Q: The target is the sulfurtransferase complex subunit TusC from Aeromonas: MSKKIAFICSRGPHGHAAGREGLDALLATSAMTDELALFLIGDGVLQLVKEQQPATILQRHYAPTFKMLELYDIEEVYVCADSLAERGLTVDDLLIPVESLPRQELARRWAQCSTHISF

The starting minibinder is: RRYDGLSSEEAVELLKELYEEYKKDPDKIDPEVLYQISKIIEDFKENPGSDRFYRILRRMLEYLEQ

Predicted complex (target, then binder):
């Protein structure tokens, strides 16, 4: 059982800047503790896509995000494999290394976390 | 690089100096990186003795030298 904080990203880059605000909270928390993980599900998987729908603005958003995750040693990044498949994607389409998990396993992993923050 | 021998306090002071320098010429830095520098400085104020913060500080300094 883990005291980990689960950050759950379910929103894509369409129509909302919530992903940036959630990323800021993730990075701020990661500076205080390594007991956290990032989970991308649903449209949230689109936040990290390389060239699937490339726009200059989208690429700018993801490039800084990738570097910041690396700077903060955030290694537990999980994506929903079912959500990727539904959108015609694989992990090779993503800007950063992630662990791809079936929806049920992903939910089981975040259920072990003591705190959940959705964005 | 000189950053390898810095104490946590020295590293924060250097990052603060770079932050002020970049604020004067924001075209030299990605606005999102500049924002993250300010966040690291604030987070360090709250936890100045943390090895984790020191590691993050050094990584940011190294990133900026690229």
């Amino acid at each position: 059982m883990s005291k980990k904080i689960a950050f759950i990203c379910s929103r894509g880059p369409h129509g909302h800047a919530a992903g940036r605000e959630g990323l800021d909270a993730l990075l701020a928390t990661s500076a205080m503790t390594d007991e956290l993980a990032l989970f991308l599900i649903g449209d949230g998987v689109l936040q990290l896509v390389k060239e699937q729908q490339p726009a200059t603005i989208l690429q700018r958003h993801y490039a800084p995000t990738f570097k910041m995750l690396e700077l903060y040693d955030i290694e537990e990044v999980y994506v929903c494999a079912d959500s990727l498949a539904e959108r015609g994607l694989t992990v090779d389409d993503l800007l950063i290394p992630v662990e791809s998990l079936p929806r049920q396993e992903l939910a089981r992993r975040w259920a072990q976390c003591s705190t959940h923050i959705s964005f | 690089r000189r950053y390898d021998g810095l104490s946590s306090e020295e590293a924060v002071e250097l990052l603060k100096e770079l932050y002020e320098e970049y604020k004067k010429d924001p075209d030299k830095i990605d606005p999102e990186v500049l924002y993250q520098i300010s966040k690291i400085i604030e987070d360090f104020k709250e936890n100045p003795g943390s090895d984790r913060f020191y590691r993050i500080l050094r990584r940011m300094l190294e990133y900026l030298e690229q």

A: All structures and binding effects here are a model's predictions, not measurements.

Q: What does Q36R+F53L, in the binder's second and third helices, do?

A: The start has no reliable pose, so neither old residue has contacts to describe. The mutant ranks better and becomes the incumbent. R36 forms a salt bridge with target D24 and lies against target L27 and M68, while L53 meets target A31. Arginine plausibly suits an acid beside a hydrophobic patch, though either change could account for the gain.

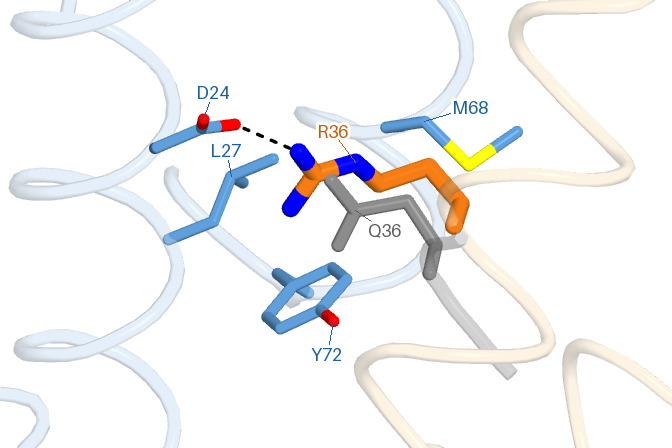
Q36R near target D24, L27, M68 and Y72, with the old side chain gray, the new one orange and target residues blue. Each close-up shows one of several predicted models, with close polar atoms joined by dashes; some don't hold up in repeat predictions, and the text doesn't count them.

Q: L53 rests on target A31. What about L53M?

A: It ranks about the same, so leucine stays. Methionine reaches the same alanine, suggesting that either hydrophobic side chain can cover this spot.

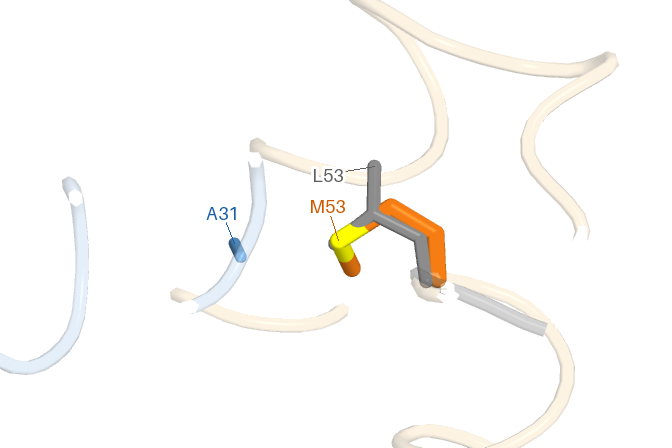
L53M beside target A31.

Q: And V33L, in helix 2, where valine grazes target P64 and M68?

A: The prediction is essentially level, and the incumbent stands. Leucine sits against target M68. Elsewhere, the backbone of binder Q66 gains a hydrogen bond to target R60, while binder R59 loses one to the backbone of target L71, so the differences may cancel.

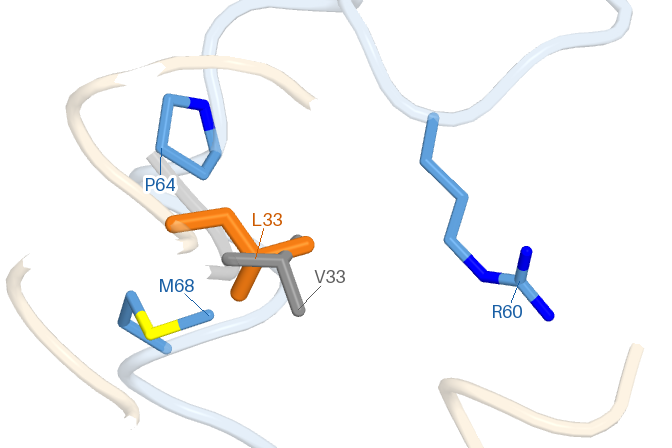
V33L near target R60, P64 and M68.

Q: How does Y35N+R52S+Y63Q fare?

A: Y35, in helix 2, only brushes target D24. In helix 3, R52 lies along target S30, A31, T33 and D34 and hydrogen-bonds to S30 and the Y72 backbone, while Y63 contacts target K67. The mutant ranks far worse and is dropped. The model can no longer place it reliably. Losing arginine's reach and hydrogen bonds is a plausible cause, but two aromatic rings disappear with it.

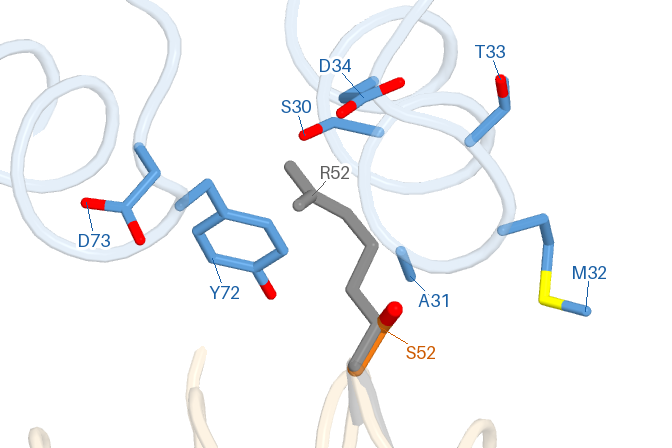
R52S, overlaid on the incumbent's pose, near target S30, A31, T33, D34 and Y72.

Q: R36 pairs with target D24. R59, in helix 3, pairs with target D73 and bonds to the backbone of target E70 and L71. What happens with R36D+R59L?

A: By the model, it is far less likely to bind, and both arginines stay. No dependable pose emerges. Aspartate would face a like charge at target D24, and leucine cannot form a salt bridge, so both changes may hurt.

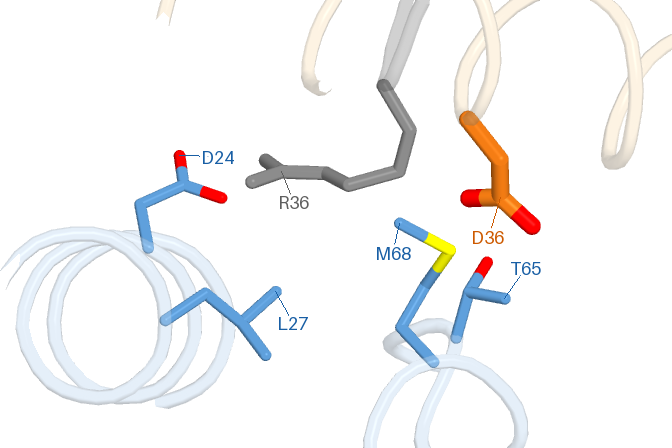
R36D with target D24, L27, T65 and M68.

Q: What about V33F+D43M+S50N? V33 skims target P64 and M68, while D43 in helix 2 and S50 in a loop hardly reach target A31.

A: This mutant comes out ahead in the prediction and is carried forward. The pose shifts, with F33 against target H61, A63, M68 and L71, and M43 against target A28, A31 and M32. N50 makes only glancing contact. Binder Y22 and D30 gain hydrogen bonds to the target, while binder R52 loses some. Larger nonpolar side chains probably cover these mostly hydrophobic patches better, though no change is tested alone.

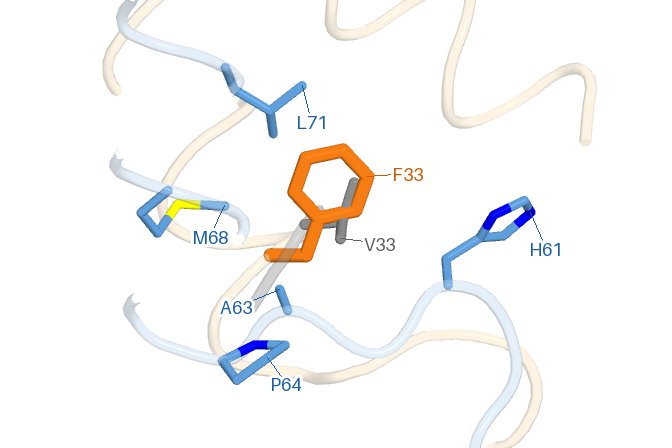
V33F among target H61, A63, P64, M68 and L71.

Q: In helix 2, I40 touches target Y72, and R52 now runs along target S30 to D34. How does I40H+R52K compare?

A: It outperforms the incumbent in silico and replaces it. H40 keeps the contact with target Y72 and adds a hydrogen bond. K52 bonds to the backbone of target S30 and Y72 and forms a salt bridge with target D34, and binder N50 gains a bond to the backbone of target A31. The pair may work by supplying polar partners around the tyrosine while keeping it covered.

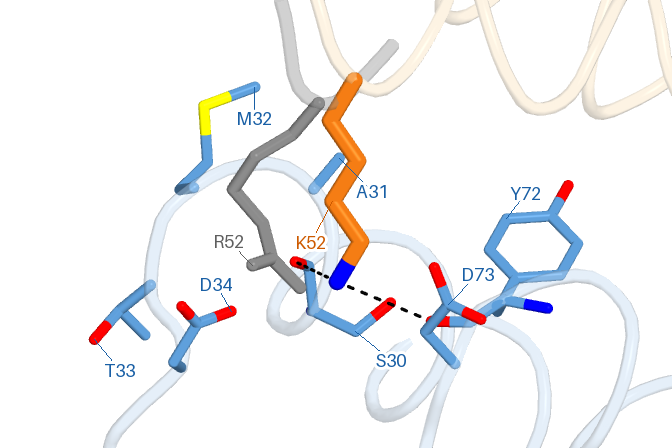
R52K near target S30, A31, D34 and Y72.

Q: And R59T+L64A? R59 holds target D73 and the L71 backbone, while L64, late in helix 3, lies against target H61 and bonds to it through its own backbone.

A: That ranks worse and is not kept. T59 touches target L71 without the salt bridge or hydrogen bond, and A64 merely grazes target L58. The pose moves, and binder Y22 and F33 lose target H61. Shortening both side chains seems to loosen separate anchors.

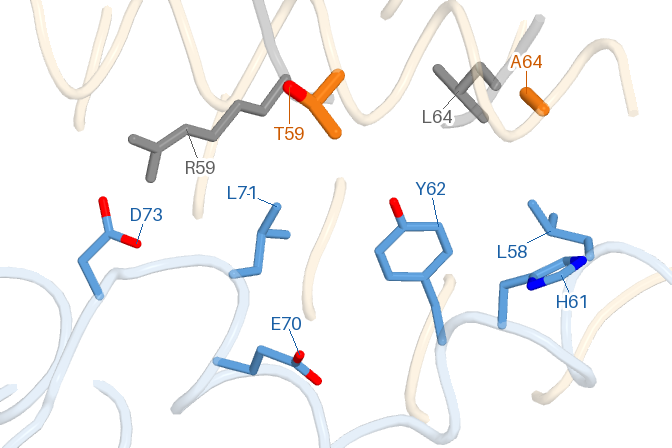
R59T+L64A with target L58, H61, L71 and D73.

Q: What does K45E+E46A+I56V do? K45 and E46, in helix 2, have no lasting target contact, and I56, in helix 3, touches target Y72.

A: It is expected to enhance affinity and becomes the incumbent. V56 contacts both L71 and Y72 of the target, and binder K52 also settles against Y72. E45 and A46 stay off the interface. The smaller valine may fit more comfortably, but indirect effects of the other changes cannot be excluded.

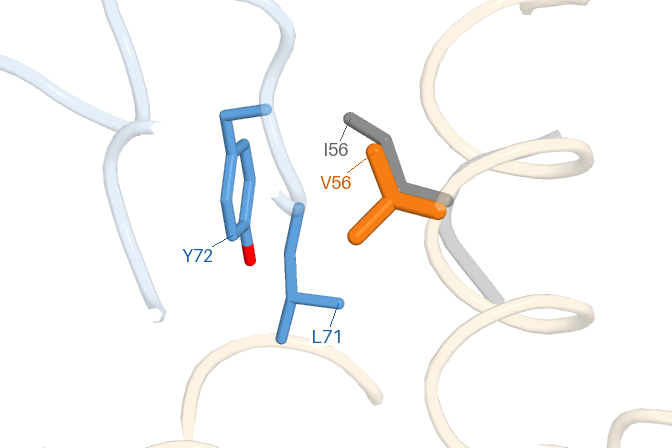
I56V beside target L71 and Y72.

Q: How about K28W+E32W+M43V?

A: Loop residue K28 lightly touches target R60 and H61. In helix 2, E32 pairs with target R20, and M43 covers target A28 and Y72. The mutant underperforms in silico and is set aside. W28 makes backbone bonds with target R60 and H61, and W32 spreads over target R20, L23, T65 and M68. However, the salt bridge goes, V43 loses steady contact, and binder R36 gives up contacts with target R20 and L23. The added bulk apparently fails to repay those losses.

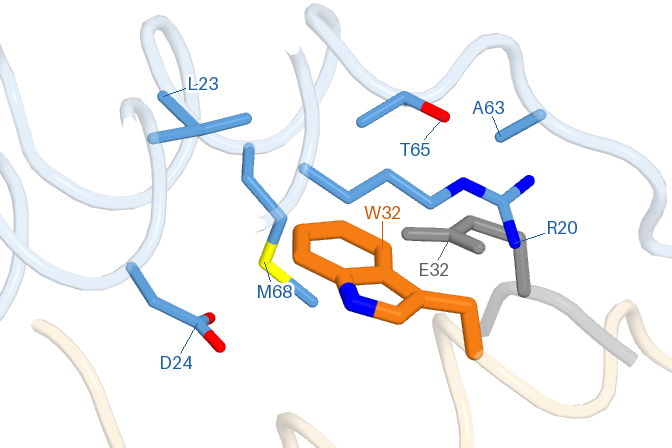
E32W near target R20, L23, T65 and M68.

Q: Loop residue D30 contacts target Y62 and bonds to the A63 backbone, K39 in helix 2 brushes target D24, and K52 bonds to target S30 and Y72. What of D30G+K39G+K52R?

A: It comes out behind in the prediction, leaving the incumbent in place. The glycines make little or no contact. R52 touches target A31 and pairs with target D34, but lacks lysine's bonds to the target backbone. Those losses could explain the result, and glycine may also destabilize helix 2.

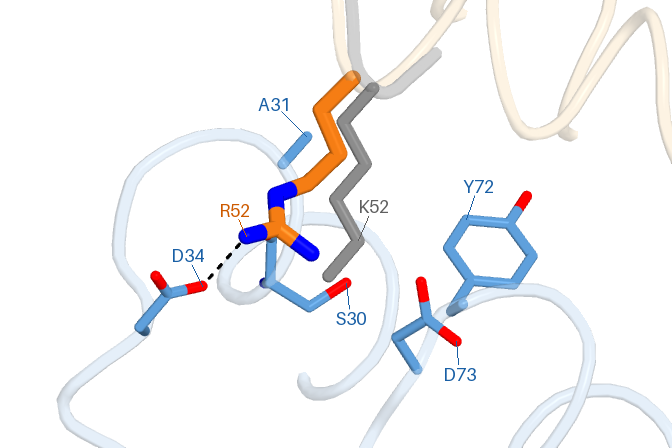
K52R near target S30, A31, D34 and Y72.

Q: What about D27S, at a loop position that just reaches target L58?

A: The model rates it more likely to bind, so it is the new incumbent. Serine has no persistent target contact, although binder D30 gains one with target Q59. The gain belongs to this change, but the contacts do little to explain it. Removing a charge may help the loop settle.

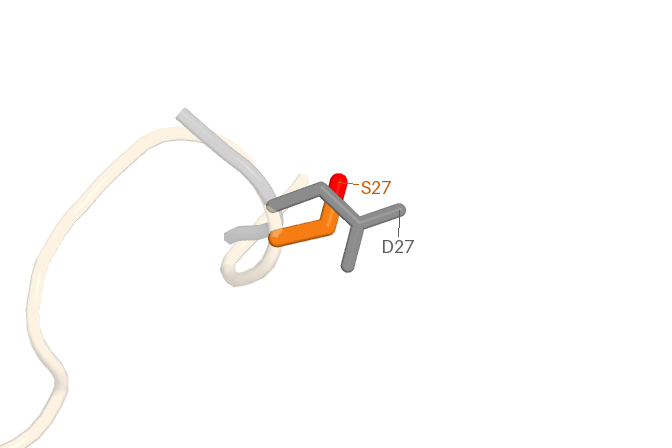
D27S, with no target residue close enough to be drawn.

Q: How does R36F+Y63E+L64V do?

A: R36 pairs with target D24, bonds to the R20 backbone and touches L23 and M68. Y63 engages target H61, Y62 and K67, and L64 also holds H61. The mutant ranks worse and is discarded. F36 lies against target R20, L23, L27 and M68 without arginine's polar bonds. E63 pairs with target K67, but neither it nor V64 holds H61, and binder D30 loses contacts too. The new interactions probably cannot replace that network.

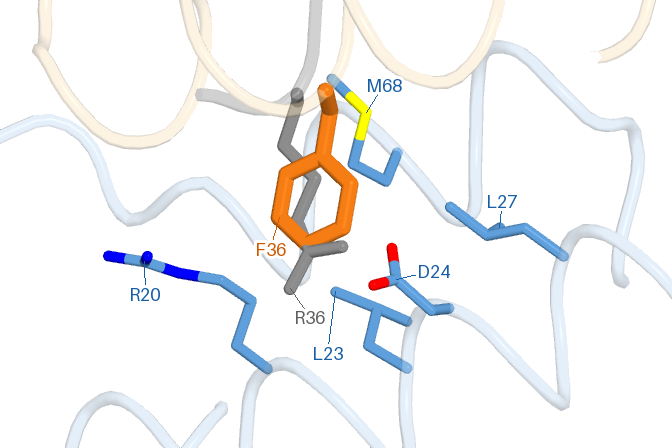
R36F among target R20, L23, D24, L27 and M68.

Q: R55, in helix 3, has only a faint contact with target D73. What does R55E do?

A: It is expected to reduce affinity, so arginine stays. E55 makes no stable contact, binder R59 loses its salt bridge to target D73, and binder R36 comes close to the like-charged target R20. An acid near D73 may repel it and disturb the neighboring interactions.

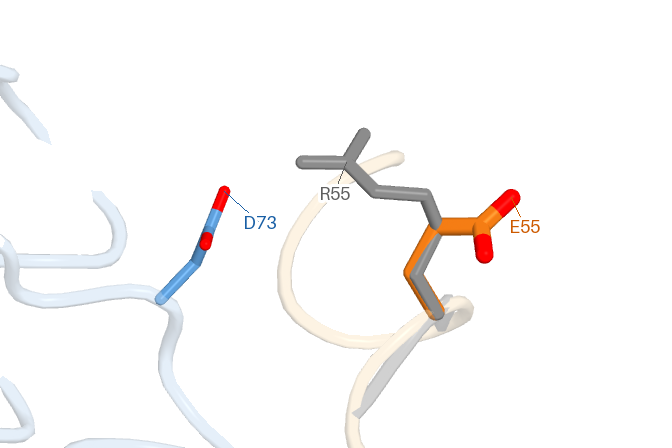
R55E near target D73.

Q: And K39R+L64V, where K39 now leans on target D24 and L64 on target H61?

A: This one underperforms in silico, and the incumbent is unchanged. R39 gains a salt bridge with target D24, V64 keeps leucine's interactions with H61, and binder D30 loses touch with target Q59. These contacts offer no clear explanation.

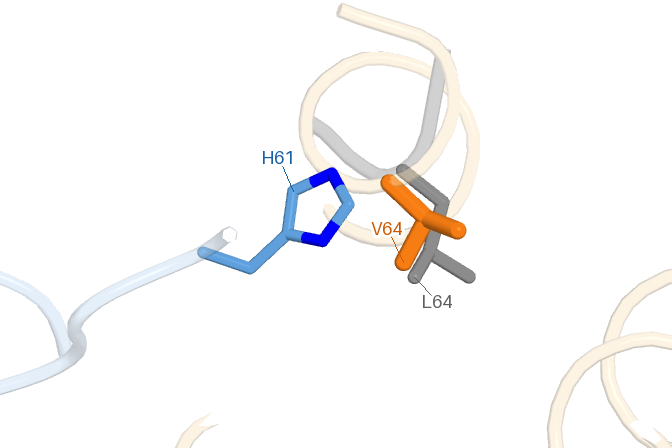
L64V beside target H61.

Q: What happens with F33I+A46R+V56I? F33 sits against target H61, A63 and M68, A46 has no steady partner, and V56 meets target L71 and Y72.

A: It falls far behind in the prediction and is not adopted. I33 contacts target P64, K67 and M68, leaving H61 and A63. I56 loses target L71, and R46 remains unengaged. Binder D30 trades target Q59, R60 and Y62 for P64. Losing the aromatic ring may disrupt the fit along this target loop, though the other changes could contribute.

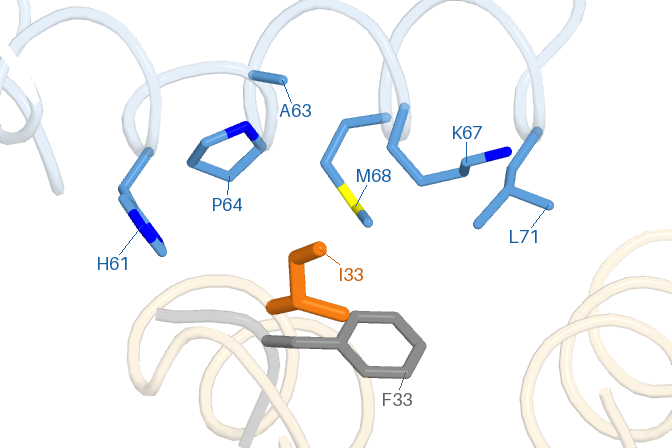
F33I among target H61, A63, P64, K67 and M68.

Q: Which design is best overall?

A: The incumbent carrying D27S+V33F+Q36R+I40H+D43M+K45E+E46A+S50N+R52K+F53L+I56V ranks far better than the start and has a confidently predicted interface. Its sequence is: RRYDGLSSEEAVELLKELYEEYKKDPSKIDPEFLYRISKHIEMFEANPGNDKLYRVLRRMLEYLEQ

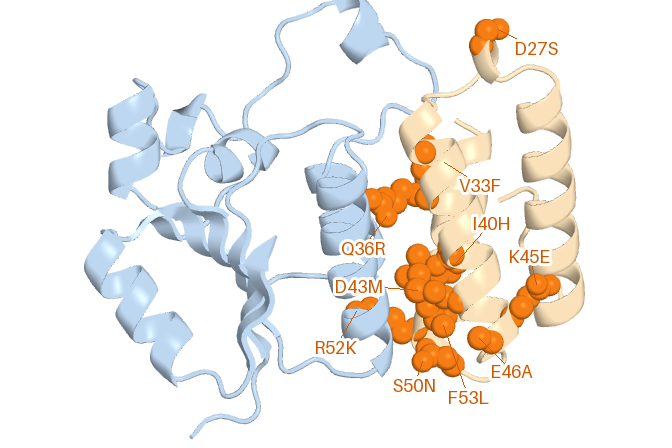
The final complex, with the target pale blue, the binder pale orange and side chains that differ from the start as orange spheres.

Q: What does this target want from a binder?

A: The predictions favor hydrophobic contact from helices 2 and 3, bordered by complementary charges. Binder position 33 suits an aromatic ring against target H61, A63 and M68. Nonpolar binder residues M43, L53, V56 and M60 cover target A28, A31, L71 and Y72, with methionine about as good at 53. Around them, binder E32 pairs with target R20, R36 with target D24, and R59 with target D73.

Hydrogen bonds complete the modelled fit: binder Y35 to target D24, H40 to target Y72, and N50 and K52 to the target backbone. Binder D30, Y63, L64 and Q66 hold the target loop from Q59 to A63, largely through backbone bonds.

The predictions favor serine over aspartate at binder position 27 and disfavor glutamate at 55. With less certainty, because the changes come in groups, they also argue against removing the arginines at 36 and 59, replacing the rings at 33, 35 and 63, putting glycine at 30 and 39, or shortening the side chains at 43, 52 and 64.